Q: What are the target and the starting binder?

A: The target is a putative host cell surface-exposed lipoprotein from Actinomycetota, its Ltp-like HTH region: MTTATPPQSGSPVPETHRAALTKAAVYLGFHPLSKRGLYNQLTSEQGDHFPADAAAYAVEHVAADWRAEALKAAISYRDTMSMDASAIRAQLVSEYGEMFTPDEADYAIANL

The binder is a nanobody, numbered sequentially rather than by an antibody scheme: EVQLVESGGGLVQAGGSLRLSCVASGIYLGHETIAWYRQPPGNERDWVATIKYEVTKYADSVKGRFTVSRDNAKNTLYLQMNSLEPEDTATYYCWDEVFDIWGQGTLVTVSS

This is the structural model for those sequences.
């Protein structure tokens, strides 16, 4: 598990990778996102515009509990959108939706 | 830095249609929970609709007449308003739930 703030001195990590990692940690502090959703946020032309390799590094090294992120998203769908568990699970794994893994979605539904 | 800008408001006759836009900058809109609100003259803001990815929810008063959609390539949210009634007269705002950012609003006036 990587830290949200990588070490300053002695790090072999390029500056852009460290910047992307820092930004990833900031987003997960308040925005429930899957690993793939966070990657899209970091690479977005209308958002952070990180190069693909920097965003990939960030989502692989950020301190994250992706199952917990899926649960946060599921609770939002239940409470804000009045969706039932079956519809929520479908949305969590959807390639046109949240893009969580089946394992993360199953965890979320079990703990909803 | 993060901005939402509404446009497309104007004067329309009852029974008519109007399409509002909400353009985002500084954020990737594609996985945001965005809502439309409206403020009738002399009243408080009322919730109209919410969208996250392809999931939508509508206030009972607009259900069947209004449709929210999103174009991620343009980082833009739309509100298609059909069968407009004088009661729909209001300033319409888009709102990003996570960043708690409002647009400046666009005025819709529906005449009888």
């Amino acid at each position: 598990m990587t830290t949200a703030t990588p070490p300053q001195s002695g790090s072999p990590v390029p500056e852009t990778h460290r910047a992307a990692l820092t930004k990833a940690a900031v987003y997960l502090g308040f925005h429930p996102l899957s690993k793939r959703g966070l990657y899209n946020q970091l690479t977005s032309e209308q958002g952070d515009h990180f190069p693909a390799d920097a965003a990939a590094y960030a989502v692989e090294h950020v301190a994250a509990d992706w199952r917990a992120e899926a649960l946060k998203a599921a609770i939002s769908y239940r409470d804000t959108m009045s969706m039932d568990a079956s519809a929520i699970r479908a949305q969590l794994v959807s390639e046109y939706g949240e893009m969580f893994t089946p394992d993360e979605a199953d965890y979320a539904i079990a703990n909803l | 830095e993060v901005q939402l800008v509404e446009s497309g408001g104007g004067l329309v006759q009852a029974g008519g249609s109007l399409r509002l836009s909400c353009v985002a900058s500084g954020i990737y809109l594609g996985h945001e929970t965005i809502a439309w609100y409206r403020q009738p003259p002399g009243n408080e803001r009322d919730w109209v609709a919410t969208i996250k990815y392809e999931v939508t929810k509508y206030a009972d008063s607009v259900k069947g007449r209004f449709t929210v959609s999103r174009d991620n390539a343009k980082n833009t949210l739309y509100l298609q308003m059909n069968s407009l009634e004088p009661e729909d007269t209001a300033t319409y705002y888009c709102w990003d739930e996570v960043f708690d950012i409002w647009g400046q609003g666009t005025l819709v006036t529906v005449s009888s």

Q: Where do they meet?

A: The nanobody's CDR1 lies against target H31, L33, N40, Q41, S44 and Q46. CDR2 covers target Y77, M81 to M83, Q91, G97 and E98, while CDR3 reaches target F30 and H31. Nothing here is measured in a lab: structures and outcomes alike are computer predictions.

Q: Binder I27, in CDR1, only grazes target Q46 and G47. Verdict on I27E?

A: Strongly detrimental, by prediction, with no reliable bound arrangement. Such light contacts explain little, though a charge may be unwelcome in place of this hydrophobic side chain. The starting design remains the current lead.

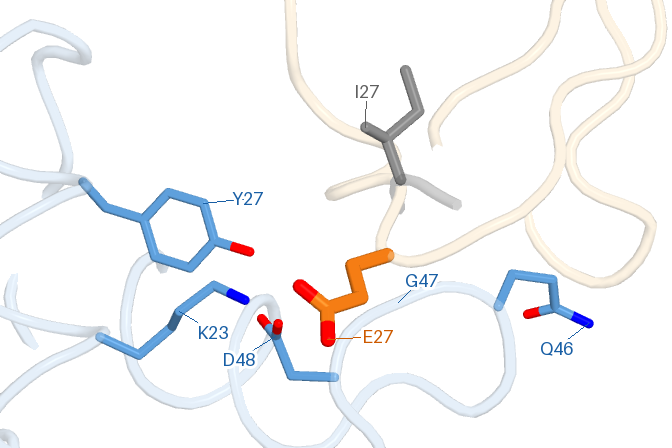
I27E, overlaid on the earlier pose near target Y27, Q46 and G47, with the old side chain gray, the new orange and target residues blue. Only one of the repeated predictions is pictured each time, with dashes for its possible hydrogen bonds; only those that persist from model to model count as bonds in the text.

Q: In CDR2, Y53 rests on target G97 and E98 and hydrogen-bonds to the G97 backbone. E54 skims target Q91 and Y96, and T56 skims M81. Judge Y53H+E54H+T56F: does binding drop?

A: Yes, it is predicted to drop. H53 adds a hydrogen bond to target E98 and H54 one to the Y96 backbone, but binder E32 loses its bond to target H31. Extra hydrogen bonds need not mean a better design.

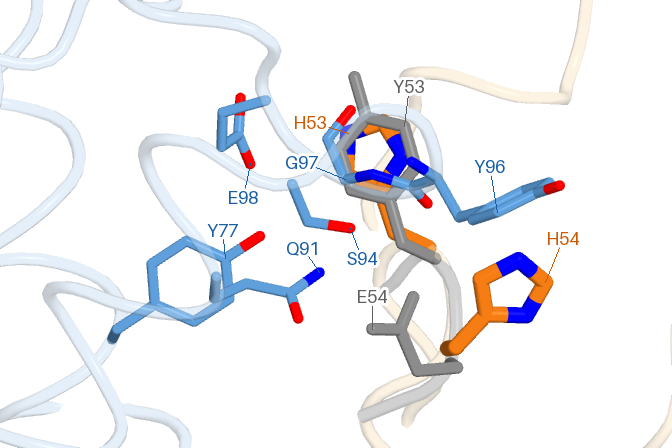
Y53H and E54H beside target Y96, G97 and E98.

Q: Binder L29 has no consistent contact, while K52 lies on target Y77 and forms a salt bridge with E98. Is L29I+K52L likely to be harmful?

A: Yes, likely very harmful. Leucine still meets target Y77 but cannot pair with E98. That is a plausible cause, though L29I may contribute.

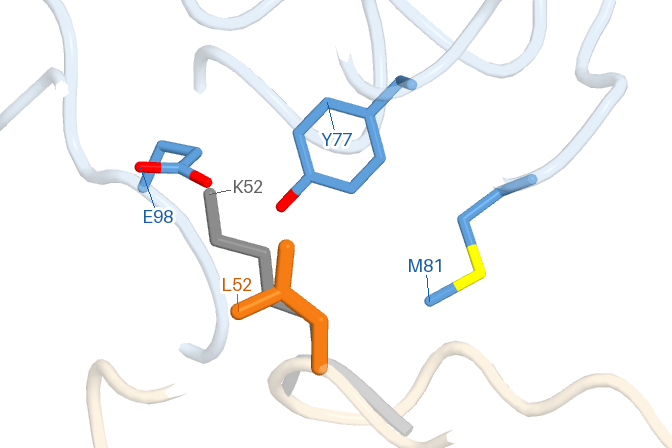
K52L near target Y77 and E98.

Q: Binder Y28 sits against target N40, Q41 and S44. What is the verdict on changing it along with those CDR2 contacts to E98, in Y28T+K52Y+Y53L?

A: A large predicted loss, with no trustworthy pose. Two aromatic contacts and the salt bridge are altered together, so no single change can be blamed.

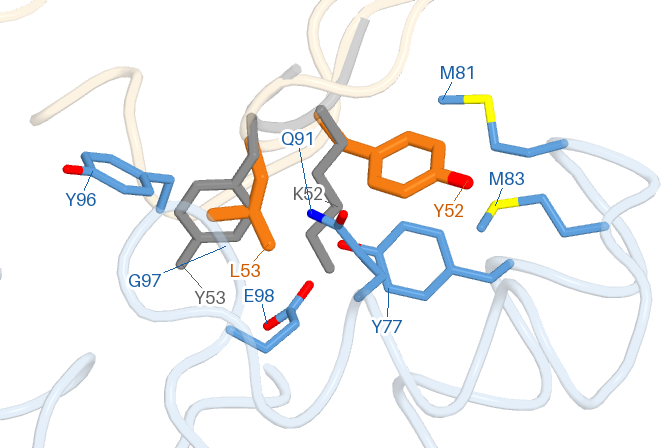
K52Y and Y53L, overlaid on the earlier pose near target Y77, G97 and E98.

Q: Take Y28R alone, at that same N40, Q41 and S44 patch on the target. Does binding drop?

A: Yes, predicted binding falls sharply and the placement becomes uncertain. A flat ring probably fits this polar surface better than a flexible, charged chain.

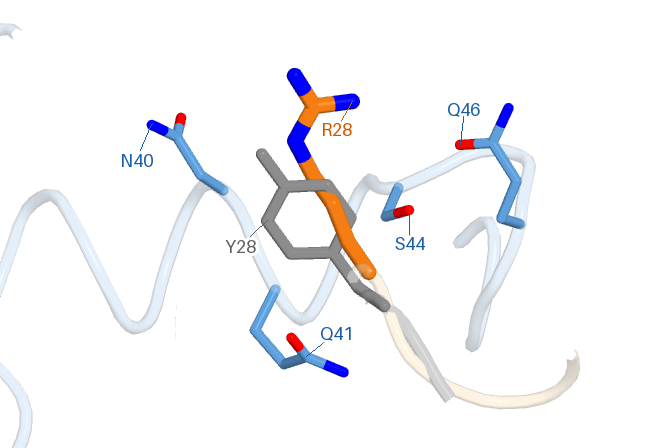
Y28R beside target N40, Q41 and S44.

Q: Binder G26 bonds backbone to backbone with target Q46, Y53 covers target G97 and E98, and F99 in CDR3 leans on target F30. Is G26A+Y53S+F99V likely to hurt?

A: Yes, likely a great deal. A26 keeps its bond, and S53 finds new ones to target Q91 and the Y96 backbone. However, V99 loses its contact and binder K52 its salt bridge. The smaller side chains seem to give up too much packing.

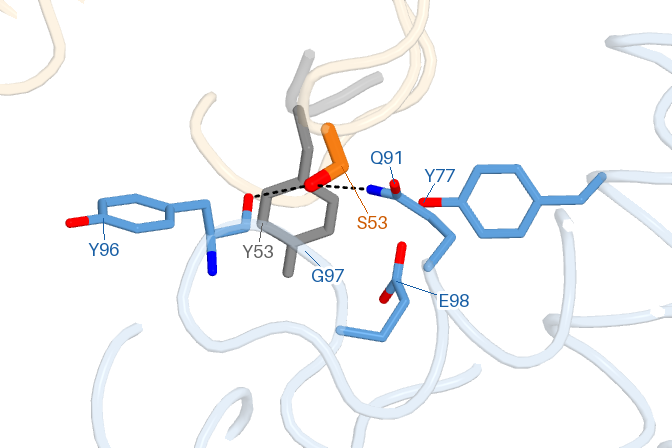
Y53S among target Q91, Y96, G97 and E98.

Q: Verdict on Y28H+K52Q, replacing the ring on target Q41 and the lysine paired with target E98?

A: Heavily detrimental in the prediction, with no dependable pose. Histidine may be too small to replace tyrosine, but this candidate cannot separate that from the glutamine's effect.

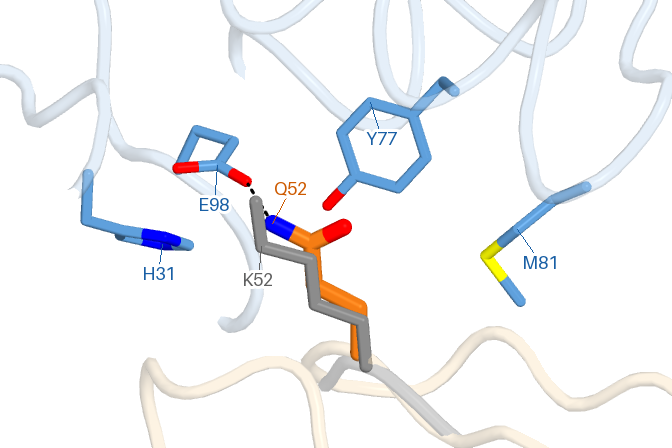
K52Q near target Y77 and E98.

Q: Binder G26 has its backbone bond to target Q46, and T50 in CDR2 touches target M81. Judge G26P+T50R: does binding drop?

A: Yes, steeply, by prediction, and no convincing complex emerges. Proline restricts the backbone and lacks an amide hydrogen, while arginine could crowd the methionine. Either might be responsible.

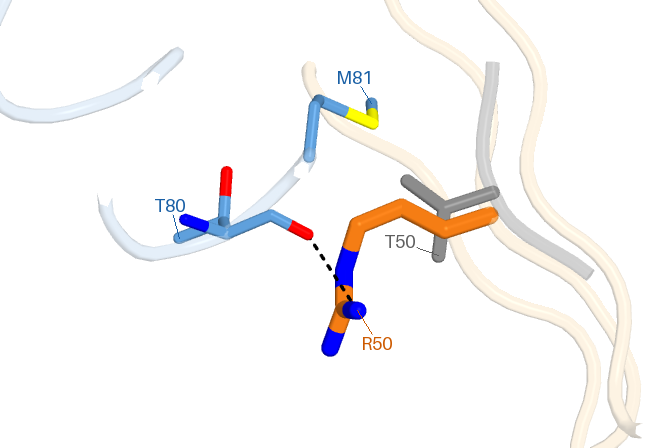
T50R beside target T80 and M81.

Q: Binder K57 lies along target M81 and hydrogen-bonds to S82, and Y28 covers target Q41 and S44. Is Y28T+K57R likely to be harmful?

A: Yes, likely severely so, leaving the pose unresolved. Losing the tyrosine could be enough, so this says little about arginine at 57.

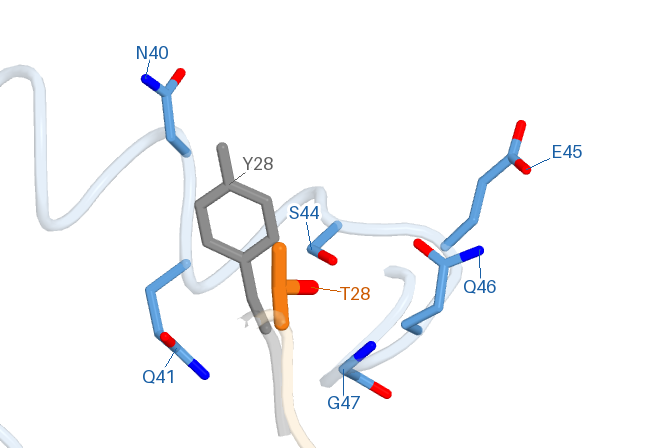
Y28T, overlaid on the earlier pose near target N40, Q41 and S44.

Q: Binder K52 meets target Y77 and E98, and the Y53 side chain meets G97 and E98. Verdict on K52R+Y53F?

A: Beneficial, as predicted binding improves, and this becomes the current lead. R52 keeps the salt bridge and adds hydrogen bonds to target H31 and Y77. F53 keeps the packing without the G97 bond, and binder I27 now meets target Y27. Arginine's wider bonding reach may help, though the changes are not separated.

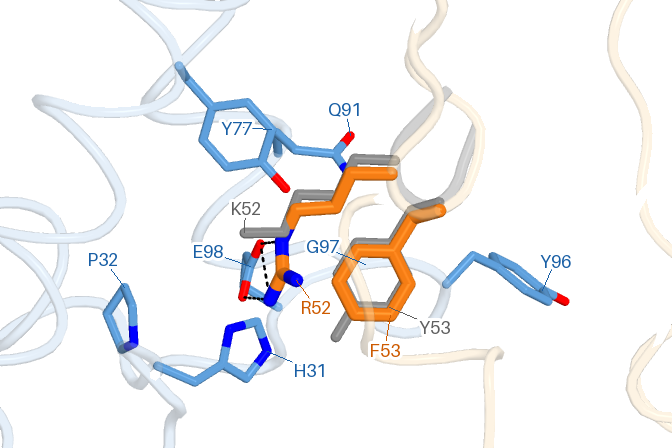
K52R and Y53F near target H31, Y77, G97 and E98.

Q: Now binder Y28 rests on target Q41 and S44, with a backbone hydrogen bond to Q41. I51 brushes target M81, and F53 covers G97 and E98. Does binding drop with Y28L+I51F+F53M?

A: Yes, the predicted drop is large, with no credible pose. Hydrophobic bulk may be no substitute for the two rings, and F51 could also disturb CDR2.

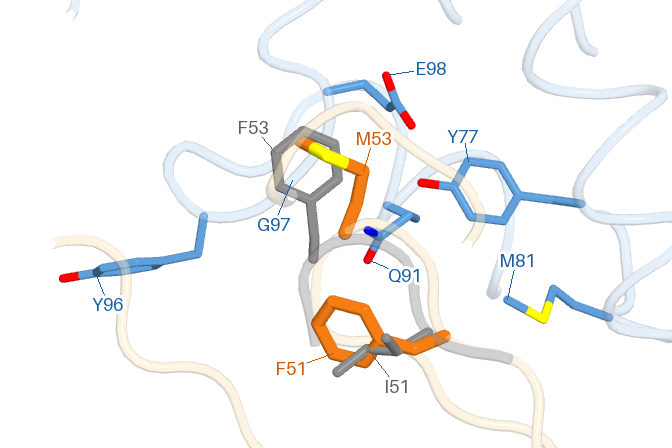
F53M and I51F near target M81, G97 and E98.

Q: Binder R52 bonds to target H31, Y77 and E98. Is R52L likely to be harmful?

A: Yes, likely very harmful, and the binder has no settled placement. As a lone change, it suggests that position 52 needs a polar tip next to target E98.

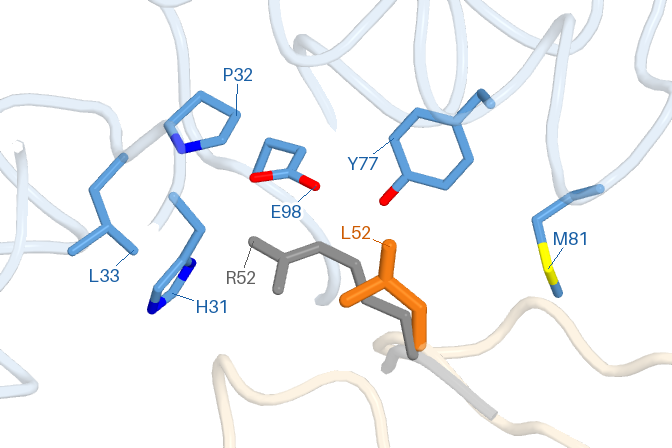
R52L near target H31, Y77 and E98.

Q: Binder E32, in CDR1, now hardly reaches target H31 and Q41. R52 has its three polar partners, and F53 lies on target G97 and E98. Verdict on E32M+R52Q+F53Y?

A: Predicted to be beneficial, making it the current lead. M32 nestles against target H31, L33 and Q41, Q52 keeps Y77 and hydrogen-bonds to E98, and Y53 packs as before. Methionine's added packing may outweigh a few contacts lost elsewhere. A salt bridge at 52 appears dispensable here, and the earlier Y28H+K52Q loss may owe more to the histidine.

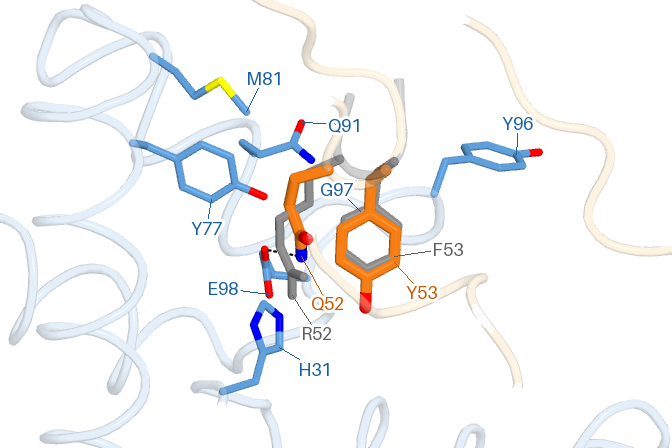
R52Q and F53Y near target Y77, G97 and E98.

Q: The binder's own H31 touches target N40 and Q41 and makes a backbone hydrogen bond to target H31. Q52 bonds to target E98. Judge H31Y+Q52K: does binding drop?

A: Yes, it is expected to drop. Y31 keeps the same contacts, K52 restores the salt bridge, and binder Y53 regains its bond to target G97. The contacts do not account for the decline.

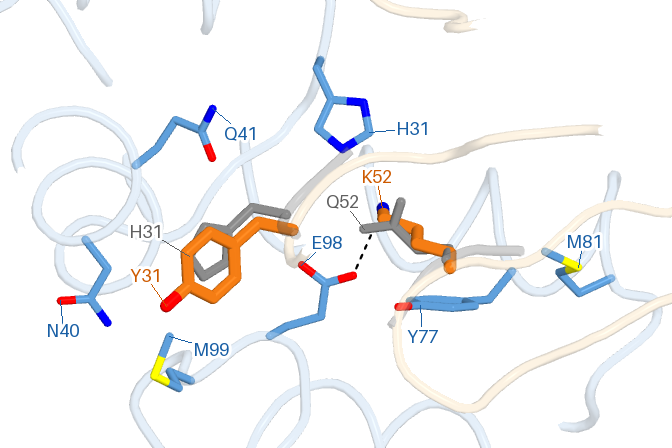
H31Y and Q52K near target N40, Q41, Y77 and E98.

Q: Binder T33 just reaches target H31, Y53 covers target G97 and E98, and E54 grazes Q91 and Y96. Is T33S+Y53W+E54L likely to hurt?

A: Yes, likely badly, with no reliable complex. Tryptophan may be too large for this spot, but the other two changes cloud that reading.

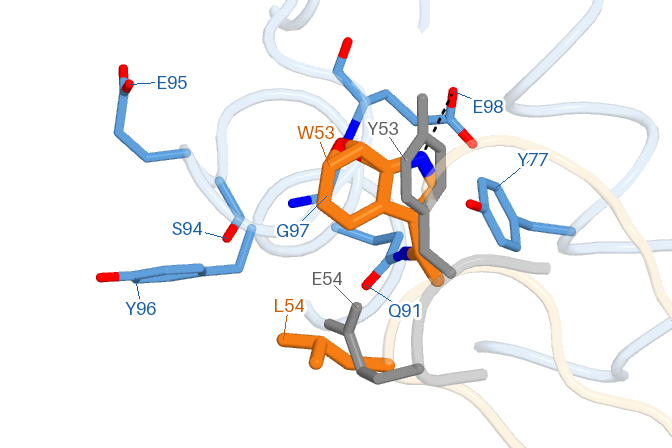
Y53W and E54L near target Q91, Y96, G97 and E98.

Q: Binder I27 rests on target Y27, K57 holds target M81 and S82, and E97 in CDR3 skims target F30 and H31. Verdict on I27T+K57G+E97T?

A: Strongly detrimental, by prediction. All three new residues make only glancing contact, and the S82 bond disappears. New bonds from binder T33 and N72 apparently cannot offset the lost packing.

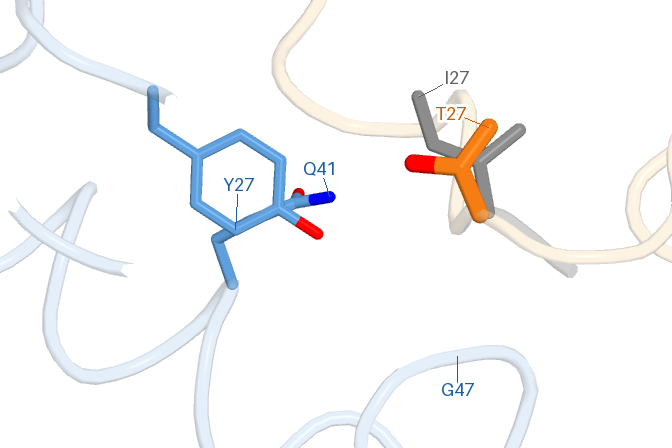
I27T near target Y27, Q41 and G47.

Q: Judge E97D alone, shortening the glutamate that skims target F30 and H31. Does binding drop?

A: No, it is predicted to climb, and this becomes the current lead. D97 hydrogen-bonds to target H31, and framework N72 gains a backbone bond to target Q46. The shorter chain probably places the same charge where histidine can engage it.

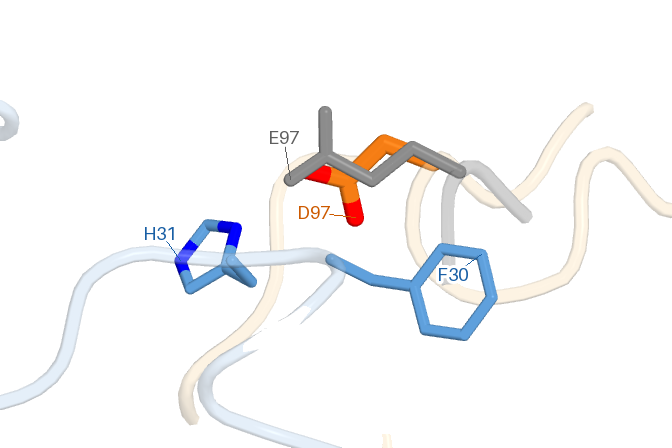
E97D beside target F30 and H31.

Q: Binder M32 now packs against target Y27, H31 and Q41, and K57 still holds target M81 and S82. Is M32D+K57A likely to be harmful?

A: Yes, likely very harmful. D32 scarcely reaches target H31, A57 scarcely reaches M81, and the bonds from binder D97 and N72 vanish. Both positions probably need longer side chains, though their shares are unclear.

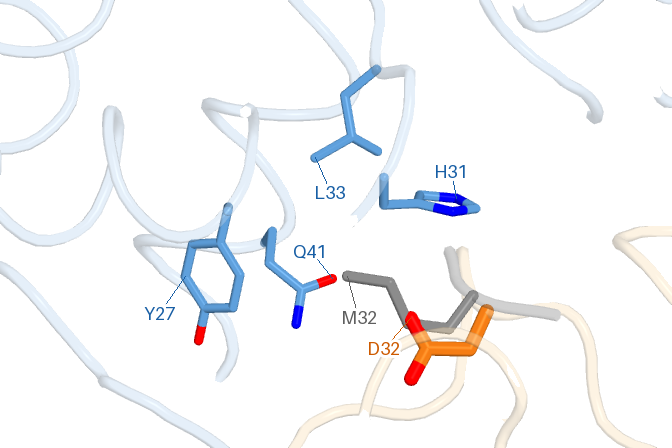
M32D near target Y27, H31 and Q41.

Q: Which design comes out best?

A: The E97D candidate, which differs from the start by E32M+K52Q+E97D. Its predicted binding is far better than the start's, and its modelled interface is confident: EVQLVESGGGLVQAGGSLRLSCVASGIYLGHMTIAWYRQPPGNERDWVATIQYEVTKYADSVKGRFTVSRDNAKNTLYLQMNSLEPEDTATYYCWDDVFDIWGQGTLVTVSS

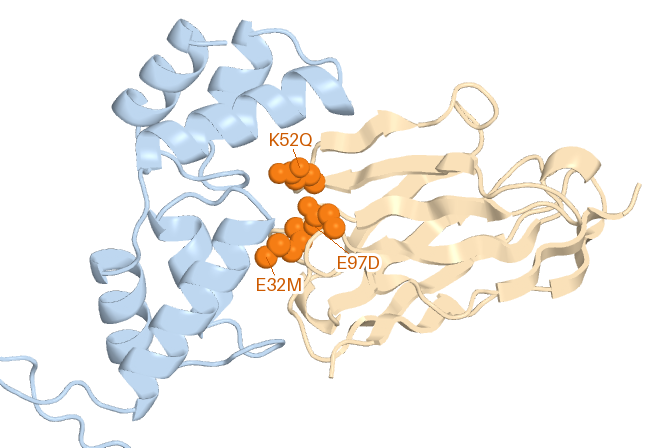
The final complex, with the target pale blue, the binder pale orange and side chains that differ from the start as orange spheres.

Q: What does this target want from a binder?

A: In CDR1, the predictions favor tyrosine at 28 against target Q41 and S44, with hydrophobic I27 and M32 packing around target Y27 and H31. Binder H31 stays beside target N40 and Q41.

In CDR2, they favor a polar side chain at 52 that reaches target E98, such as glutamine or arginine, and tyrosine or phenylalanine at 53 over target G97. T50, V55 and K57 surround target M81, with the lysine also bonding to S82. In CDR3, they favor a short acid at 97 for target H31, with hydrophobic V98 and F99 on target F30 and V26.

They argue against replacing binder Y28, or putting glutamate at 27 or leucine at 52. Shrinking 32, 53 or 57 also looks risky, although that evidence comes only from combined changes.